Designing a minibinder for a ribonuclease H-like domain protein

The target is a ribonuclease H-like domain protein: MFDWESIEVAINNSHPSSTVYVGCDSKRKSDMISYATVIIIHFEGNKGAQVFKVVETEPAYMSCKDGIRSRLMTEVYKAGEAAMKVKPMCGTRGFEVHVDINPDPAHKSHVAYNEAKGTIFGYVGQEPVFKPDAFAASCAADYDAVRRADKVAKRKELRKAKRKSRRHRNSK

The starting binder is: QLEELLKFLTPSDSVIVFVVDKKDVDRLKDEVRDYAKKKYPNAKIRLEVEDDGDDDDGEVFFFIYVSKKKKR

A model of the two together, with the target as the first chain:
Amino acid sequence: MFDWESIEVAINNSHPSSTVYVGCDSKRKSDMISYATVIIIHFEGNKGAQVFKVVETEPAYMSCKDGIRSRLMTEVYKAGEAAMKVKPMCGTRGFEVHVDINPDPAHKSHVAYNEAKGTIFGYVGQEPVFKPDAFAASCAADYDAVRRADKVAKRKELRKAKRKSRRHRNSK
Amino acid sequence: QLEELLKFLTPSDSVIVFVVDKKDVDRLKDEVRDYAKKKYPNAKIRLEVEDDGDDDDGEVFFFIYVSKKKKR
């Protein structure tokens, strides 16, 4: 279970220009499926991130019996429930719910597109972020996914900006 | 800088990641451990460092894995 008090403290301690992301991803092993729900505080100025994660494991038949649509909507429900708790904590900070669903009809995950959009809007009053930008929903089952998304964005900015300045800043 | 990093340490299961100068790693490990002992005695921390793959820039990823110890 998420520690909502600790999450709220962490969000309140972050700069108001930070962004909070919520997403859910799943990983199947044999007849079991694990859903990982994450809340990510991406600190102002690309100075790092804090990730809170809860994993819920169940028999795969409970949420996958209607194929990929059922599995994706289970991810959407878990992300939406967490997002409903977190959004009031964010104040003026950026807030996004990510879903592992592509708006392009050519992709299999599009089957859940309209339902996910309506569901997240029902939970938090805004549309989710879809693939390909929905990094919090693509890799939430593994902390490496958050690190990868942040690493790619920060590496590009850090390489351009950091040739001289970051050693001074970090040494203080 | 460090003080900002340390205010995010809470006794809650989470992972904190930063980009830091490699020269600072040993000092940061000591400072994080000391801060956590004083402010959050009920938290376990595990520190890891990973090279960001960029040659000669002198930066690494610094990970703080936080978990609860026990409740009283």

All structures here are computed, and every change in binding is a prediction, not a measurement.

What does D52Q/D57Y do, removing two negative charges from a binder loop? D52 only grazes the target's K151, and D57 has no lasting contact. The variant ranks level with the starting design, which remains the baseline. Neither new side chain engages the target, while elsewhere the binder's S12 gains hydrogen bonds to target D3 and S6, and its V17 stops resting against A49.

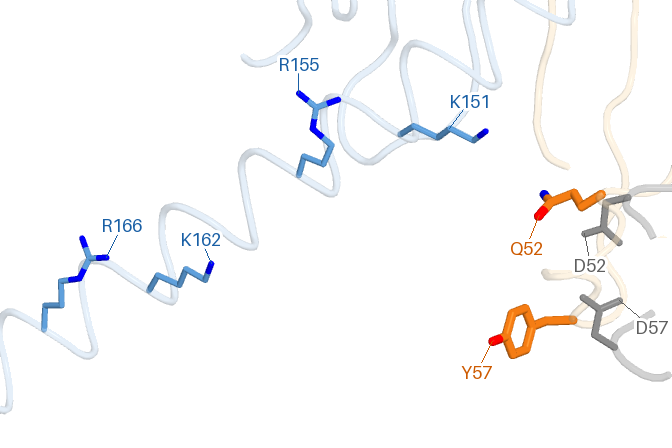
D52Q/D57Y near target K151, R155, K162 and R166, with old side chains in gray, new ones in orange and target residues in blue. Each close-up shows one of several predicted models, with close polar atoms joined by dashes; the description keeps to bonds found in a majority of the models.

How about D21W, a large aromatic replacing an aspartate that stands free of the target on the binder's first strand? Predicted affinity is essentially unchanged, so the baseline stays. The tryptophan finds no partner either, and presumably buries nothing useful.

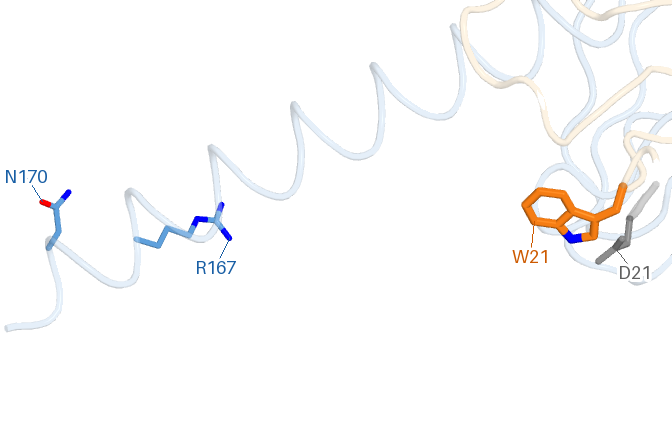
D21W with target R167 and N170.

What follows from E4K/D24F/R27Y/E50D? The first three are helix positions without target contacts, while the binder's E50, on its second strand, forms a salt bridge with target R147. The result is a large predicted loss, and the edits are dropped. No reliable bound arrangement emerges. The shorter aspartate may struggle to reach R147, but the helix edits could also be responsible.

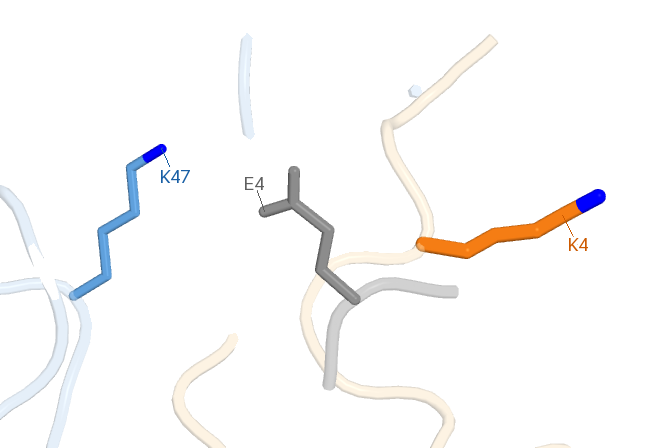
E4K near target K47, with the variant laid onto the earlier design's pose.

What happens with P11H, at a loop proline that makes no regular contact? The variant ranks about the same and is not kept. Histidine hydrogen-bonds to target D3 as the binder repositions, but such a bond may do little more than replace one to water.

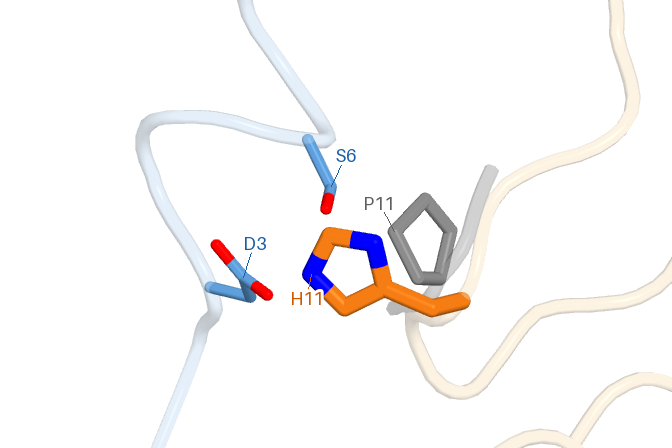
P11H beside target D3 and S6.

How does F61L fare, given that this ring on the binder's third strand lies against target K151? There is no appreciable predicted change, and the baseline holds. Leucine loses that contact, the binder moves, and its V17 and F18 come away from target A49 and F43. The ring seems dispensable here.

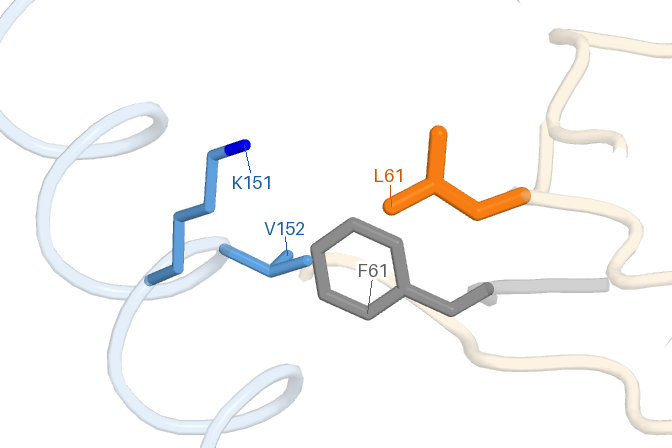
F61L with target K151 and V152.

What about D13E, which lengthens a loop side chain that just brushes target V51 and F52? Predicted affinity increases, and this becomes the baseline. The binder settles differently, yet glutamate still only skims F52, so its contacts do not explain the gain.

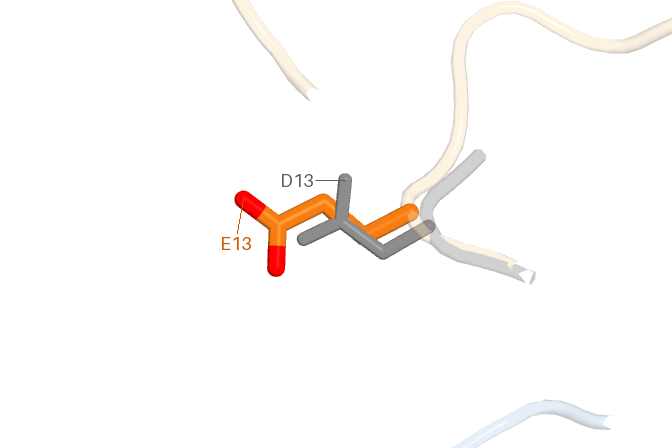
D13E, with no target residue close enough to be drawn.

What does S14H/V17I do to the binder's first strand? S14 leans on target F52, while V17 pairs its backbone with A49 and touches V146. The variant ranks lower and is set aside. Isoleucine keeps valine's contacts, and histidine adds packing and a hydrogen bond to Q50, but the binder shifts and its T10 loses a hydrogen bond to target S6. The extra bulk may unsettle the fit.

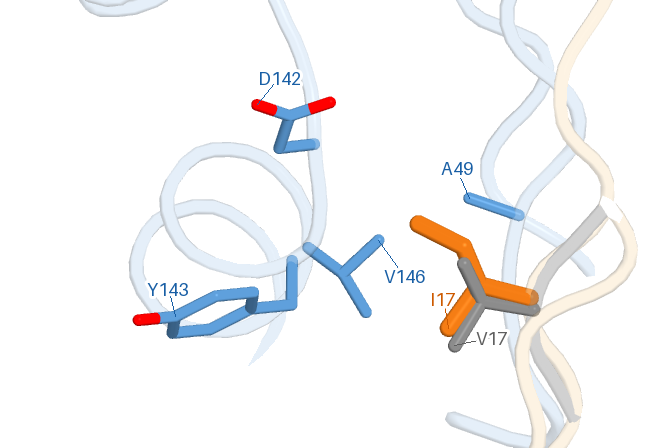
V17I among target A49, D142, Y143 and V146.

And four consecutive edits, E13I/S14A/V15I/I16L? The binder's E13 skims target F52, S14 rests on it, V15 pairs backbones with V51, and I16 meets Q50. Predicted affinity decreases sharply, leaving the baseline in place. The complex cannot be modelled with confidence. Changing so much along the paired strand may disrupt its alignment, though no single edit can be blamed.

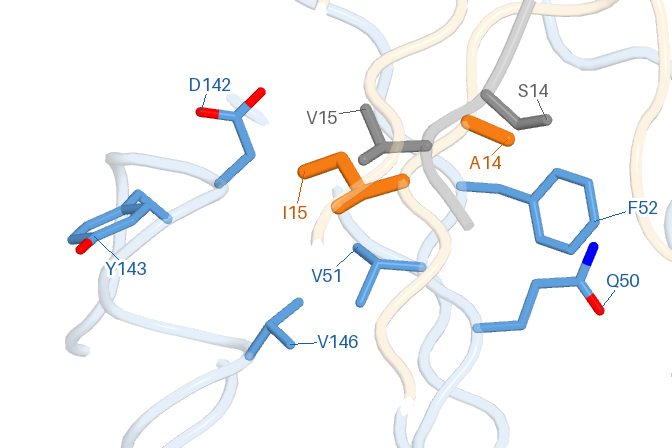
V15I and S14A near target Q50, V51, F52 and V146.

Where does K7A/F8L/V15G/D54E lead? In the binder's first helix, K7 hydrogen-bonds to target N13, and F8 nestles among A10, N13, S14 and F43, its backbone bonded to Q50. V15 pairs with target V51, and D54 is free. This variant ranks far lower and is discarded. Its position on the target is uncertain. Glycine tends to destabilize strands, and the helix edits shrink two contacting side chains, so either could contribute.

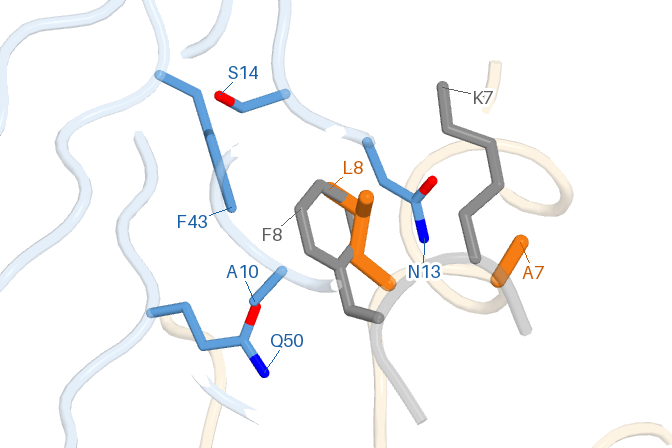
F8L and K7A with target A10, N13, S14, F43 and Q50.

What comes of S12A/E13D/I16L/V17I, which includes a return to aspartate at 13? The binder's S12 touches target D3, E13 grazes F52, I16 meets Q50, and V17 contacts A49 and V146. The set brings a predicted gain and is carried forward. In a shifted arrangement, L16 reaches F43 as well as Q50, and I17 adds D142, although binder T10 loses its bond to S6. Broader packing may help, but I16L and V17I each appeared in a losing variant too, so neither earns the credit alone.

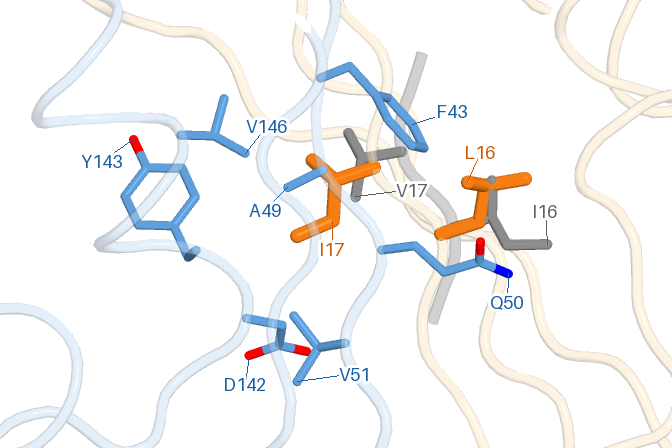
V17I and I16L against target F43, A49, Q50, D142 and V146.

How does S14H/F63Y compare, when the binder's S14 lies against target F52 and its third-strand F63 against Y143? Predicted affinity decreases, so neither edit stays. Histidine again bonds to Q50, and tyrosine bonds to the Y143 backbone, but the binder moves and its K7 loses some of its hold on N13. Both variants with H14 rank lower, suggesting that this position prefers something small, though neither isolates it.

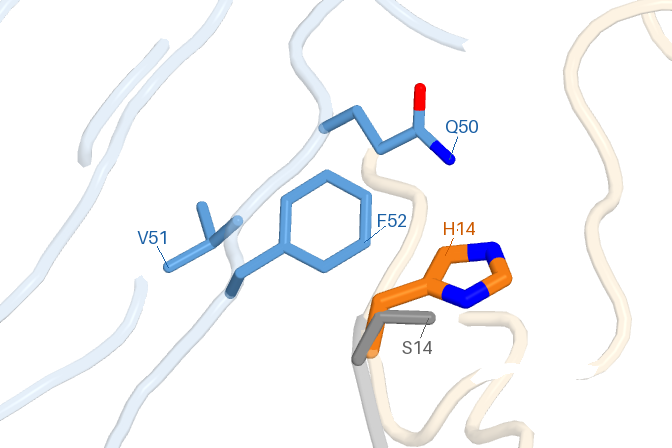
S14H beside target Q50, V51 and F52.

What is the effect of F8H/T10L? The binder's F8 touches target N13, S14 and F43 and bonds through its backbone to Q50, while T10, in the following loop, lies against F52. The variant ranks far higher and becomes the baseline. H8 retains only F43 and the backbone bond, and L10 now rests on V9 and A10 of the target's helix. Binder K7 loses some contact with N13, and A12 leaves D3. Leucine covering a nonpolar patch is a plausible cause, though histidine's share cannot be separated.

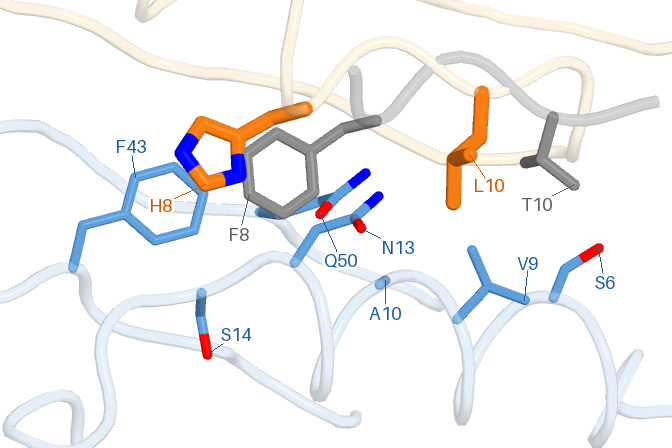
F8H and T10L with target V9, A10, N13, F43 and Q50.

What about I45L/G53P, at strand and loop positions of the binder that are both clear of the target? The ranking hardly moves, and the baseline is retained. Neither new residue makes contact, and the stiffer proline appears tolerated.

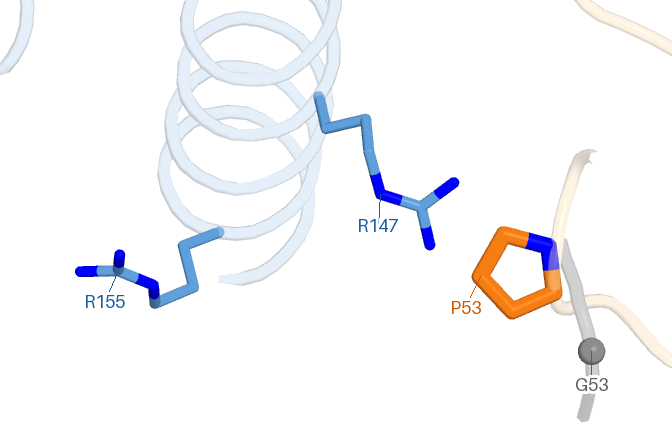
G53P near target R147 and R155.

What happens with L10M/L16R, when the binder's L10 covers target V9 and A10 and its L16 contacts F43 and Q50? A large predicted loss follows, and both leucines stay. Methionine touches S6 instead, while arginine keeps leucine's partners. Binder V15 gains packing with V51, but F18 leaves F43, and H8 trades both F43 and its Q50 bond for N13. Uncovering the nonpolar patch, placing a charge beside F43, or both may be responsible.

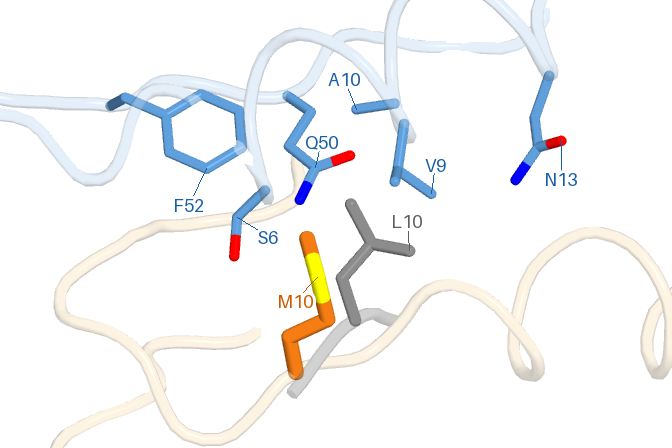
L10M with target S6, V9, A10 and N13.

How does V15T/D54E fare, with the binder's V15 paired to target V51 and its D54 unengaged? Predicted affinity holds steady, and the baseline is unchanged. Threonine preserves the backbone pairing, probably because it shares valine's size and strand-favoring branched shape. E54 remains out of contact.

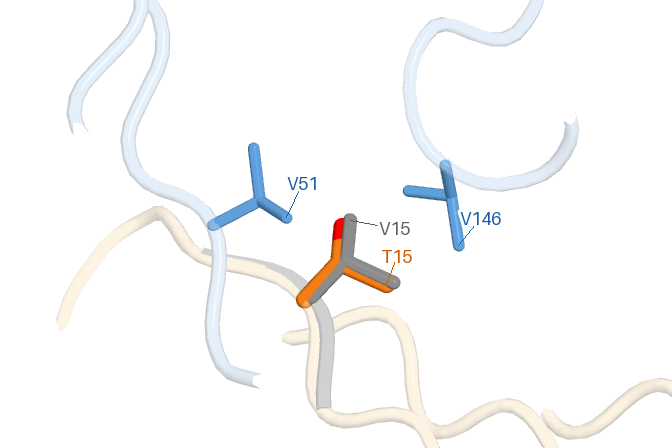
V15T with target V51 and V146.

What does L16Y/D51E bring? The binder's L16 sits against target F43 and Q50, and its loop residue D51 has no partner. The variant ranks lower and is not adopted. Tyrosine keeps both contacts and hydrogen-bonds to Q50, as binder S14 now does too, and F18 reaches G48. However, H8 loses its backbone bond to Q50. With E51 out of contact, the likelier cause is tyrosine rearranging this small cluster.

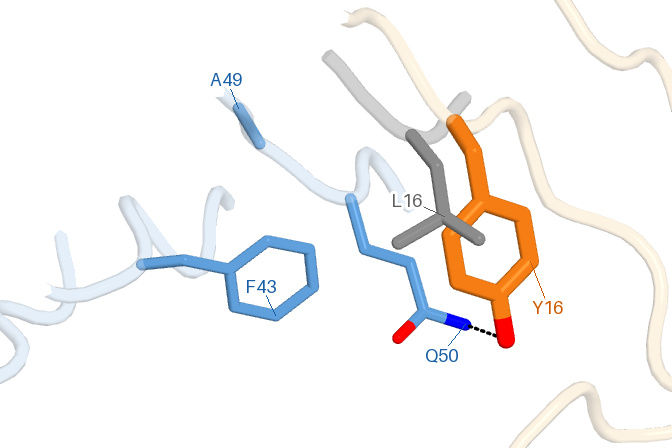
L16Y against target F43, A49 and Q50.

And H8R/F63D, where the binder's H8 contacts target F43 and Q50 and its F63 lies along R147? The outcome is a predicted loss, so the baseline stands. Arginine preserves histidine's contacts, and aspartate swaps the packing against R147 for a salt bridge with K151. An exposed ion pair may not repay the lost ring, though arginine could also carry a cost.

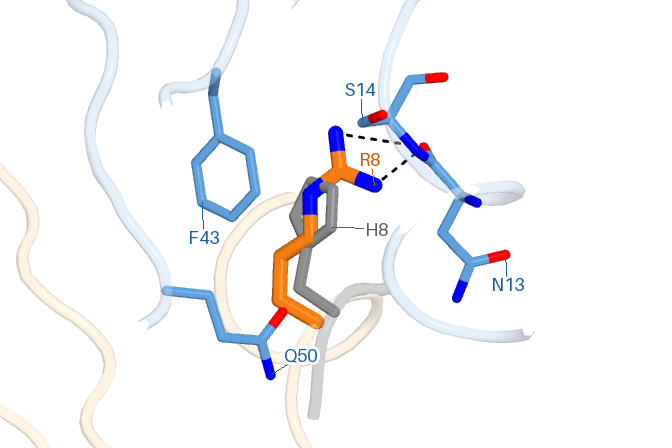
H8R with target N13, S14, F43 and Q50.

The best design carries F8H/T10L/S12A/I16L/V17I and ranks far higher than the start, with a confidently predicted interface: QLEELLKHLLPADSVLIFVVDKKDVDRLKDEVRDYAKKKYPNAKIRLEVEDDGDDDDGEVFFFIYVSKKKKR

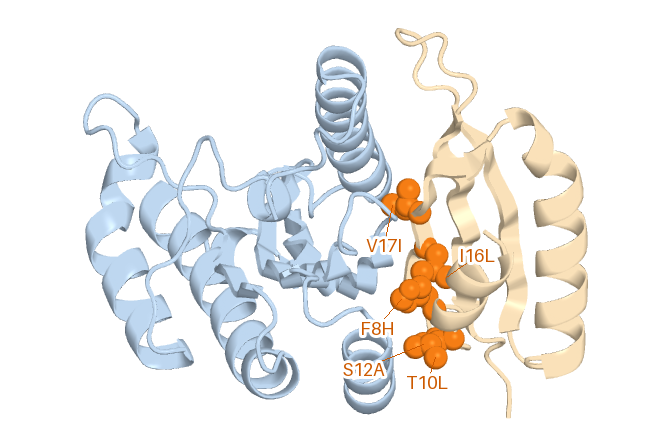
The final complex, with the target in pale blue, the binder in pale orange and side chains that differ from the start as orange spheres.

What, then, does this target want? The predictions favor a binder strand whose backbone pairs with target V51 and A49, using valine or threonine at 15 and a branched nonpolar residue at 17. Beside it, they favor a small residue at 14 against F52, leucine at 10 over V9 and A10, and H8, L16 and F18 gathered around F43. The backbones of binder K7 and H8 bond to N13 and Q50. Along the target's positively charged helix, the best design keeps E50 and F63 against R147, V19 against K154, and a replaceable F61 against K151.

The predictions argue against histidine at 14, arginine or tyrosine at 16, glycine at 15, and giving up the ring at 63, although each was tried only alongside other edits. Extra hydrogen bonds do not reliably raise predicted affinity, and edits confined to positions out of contact bring no predicted gain.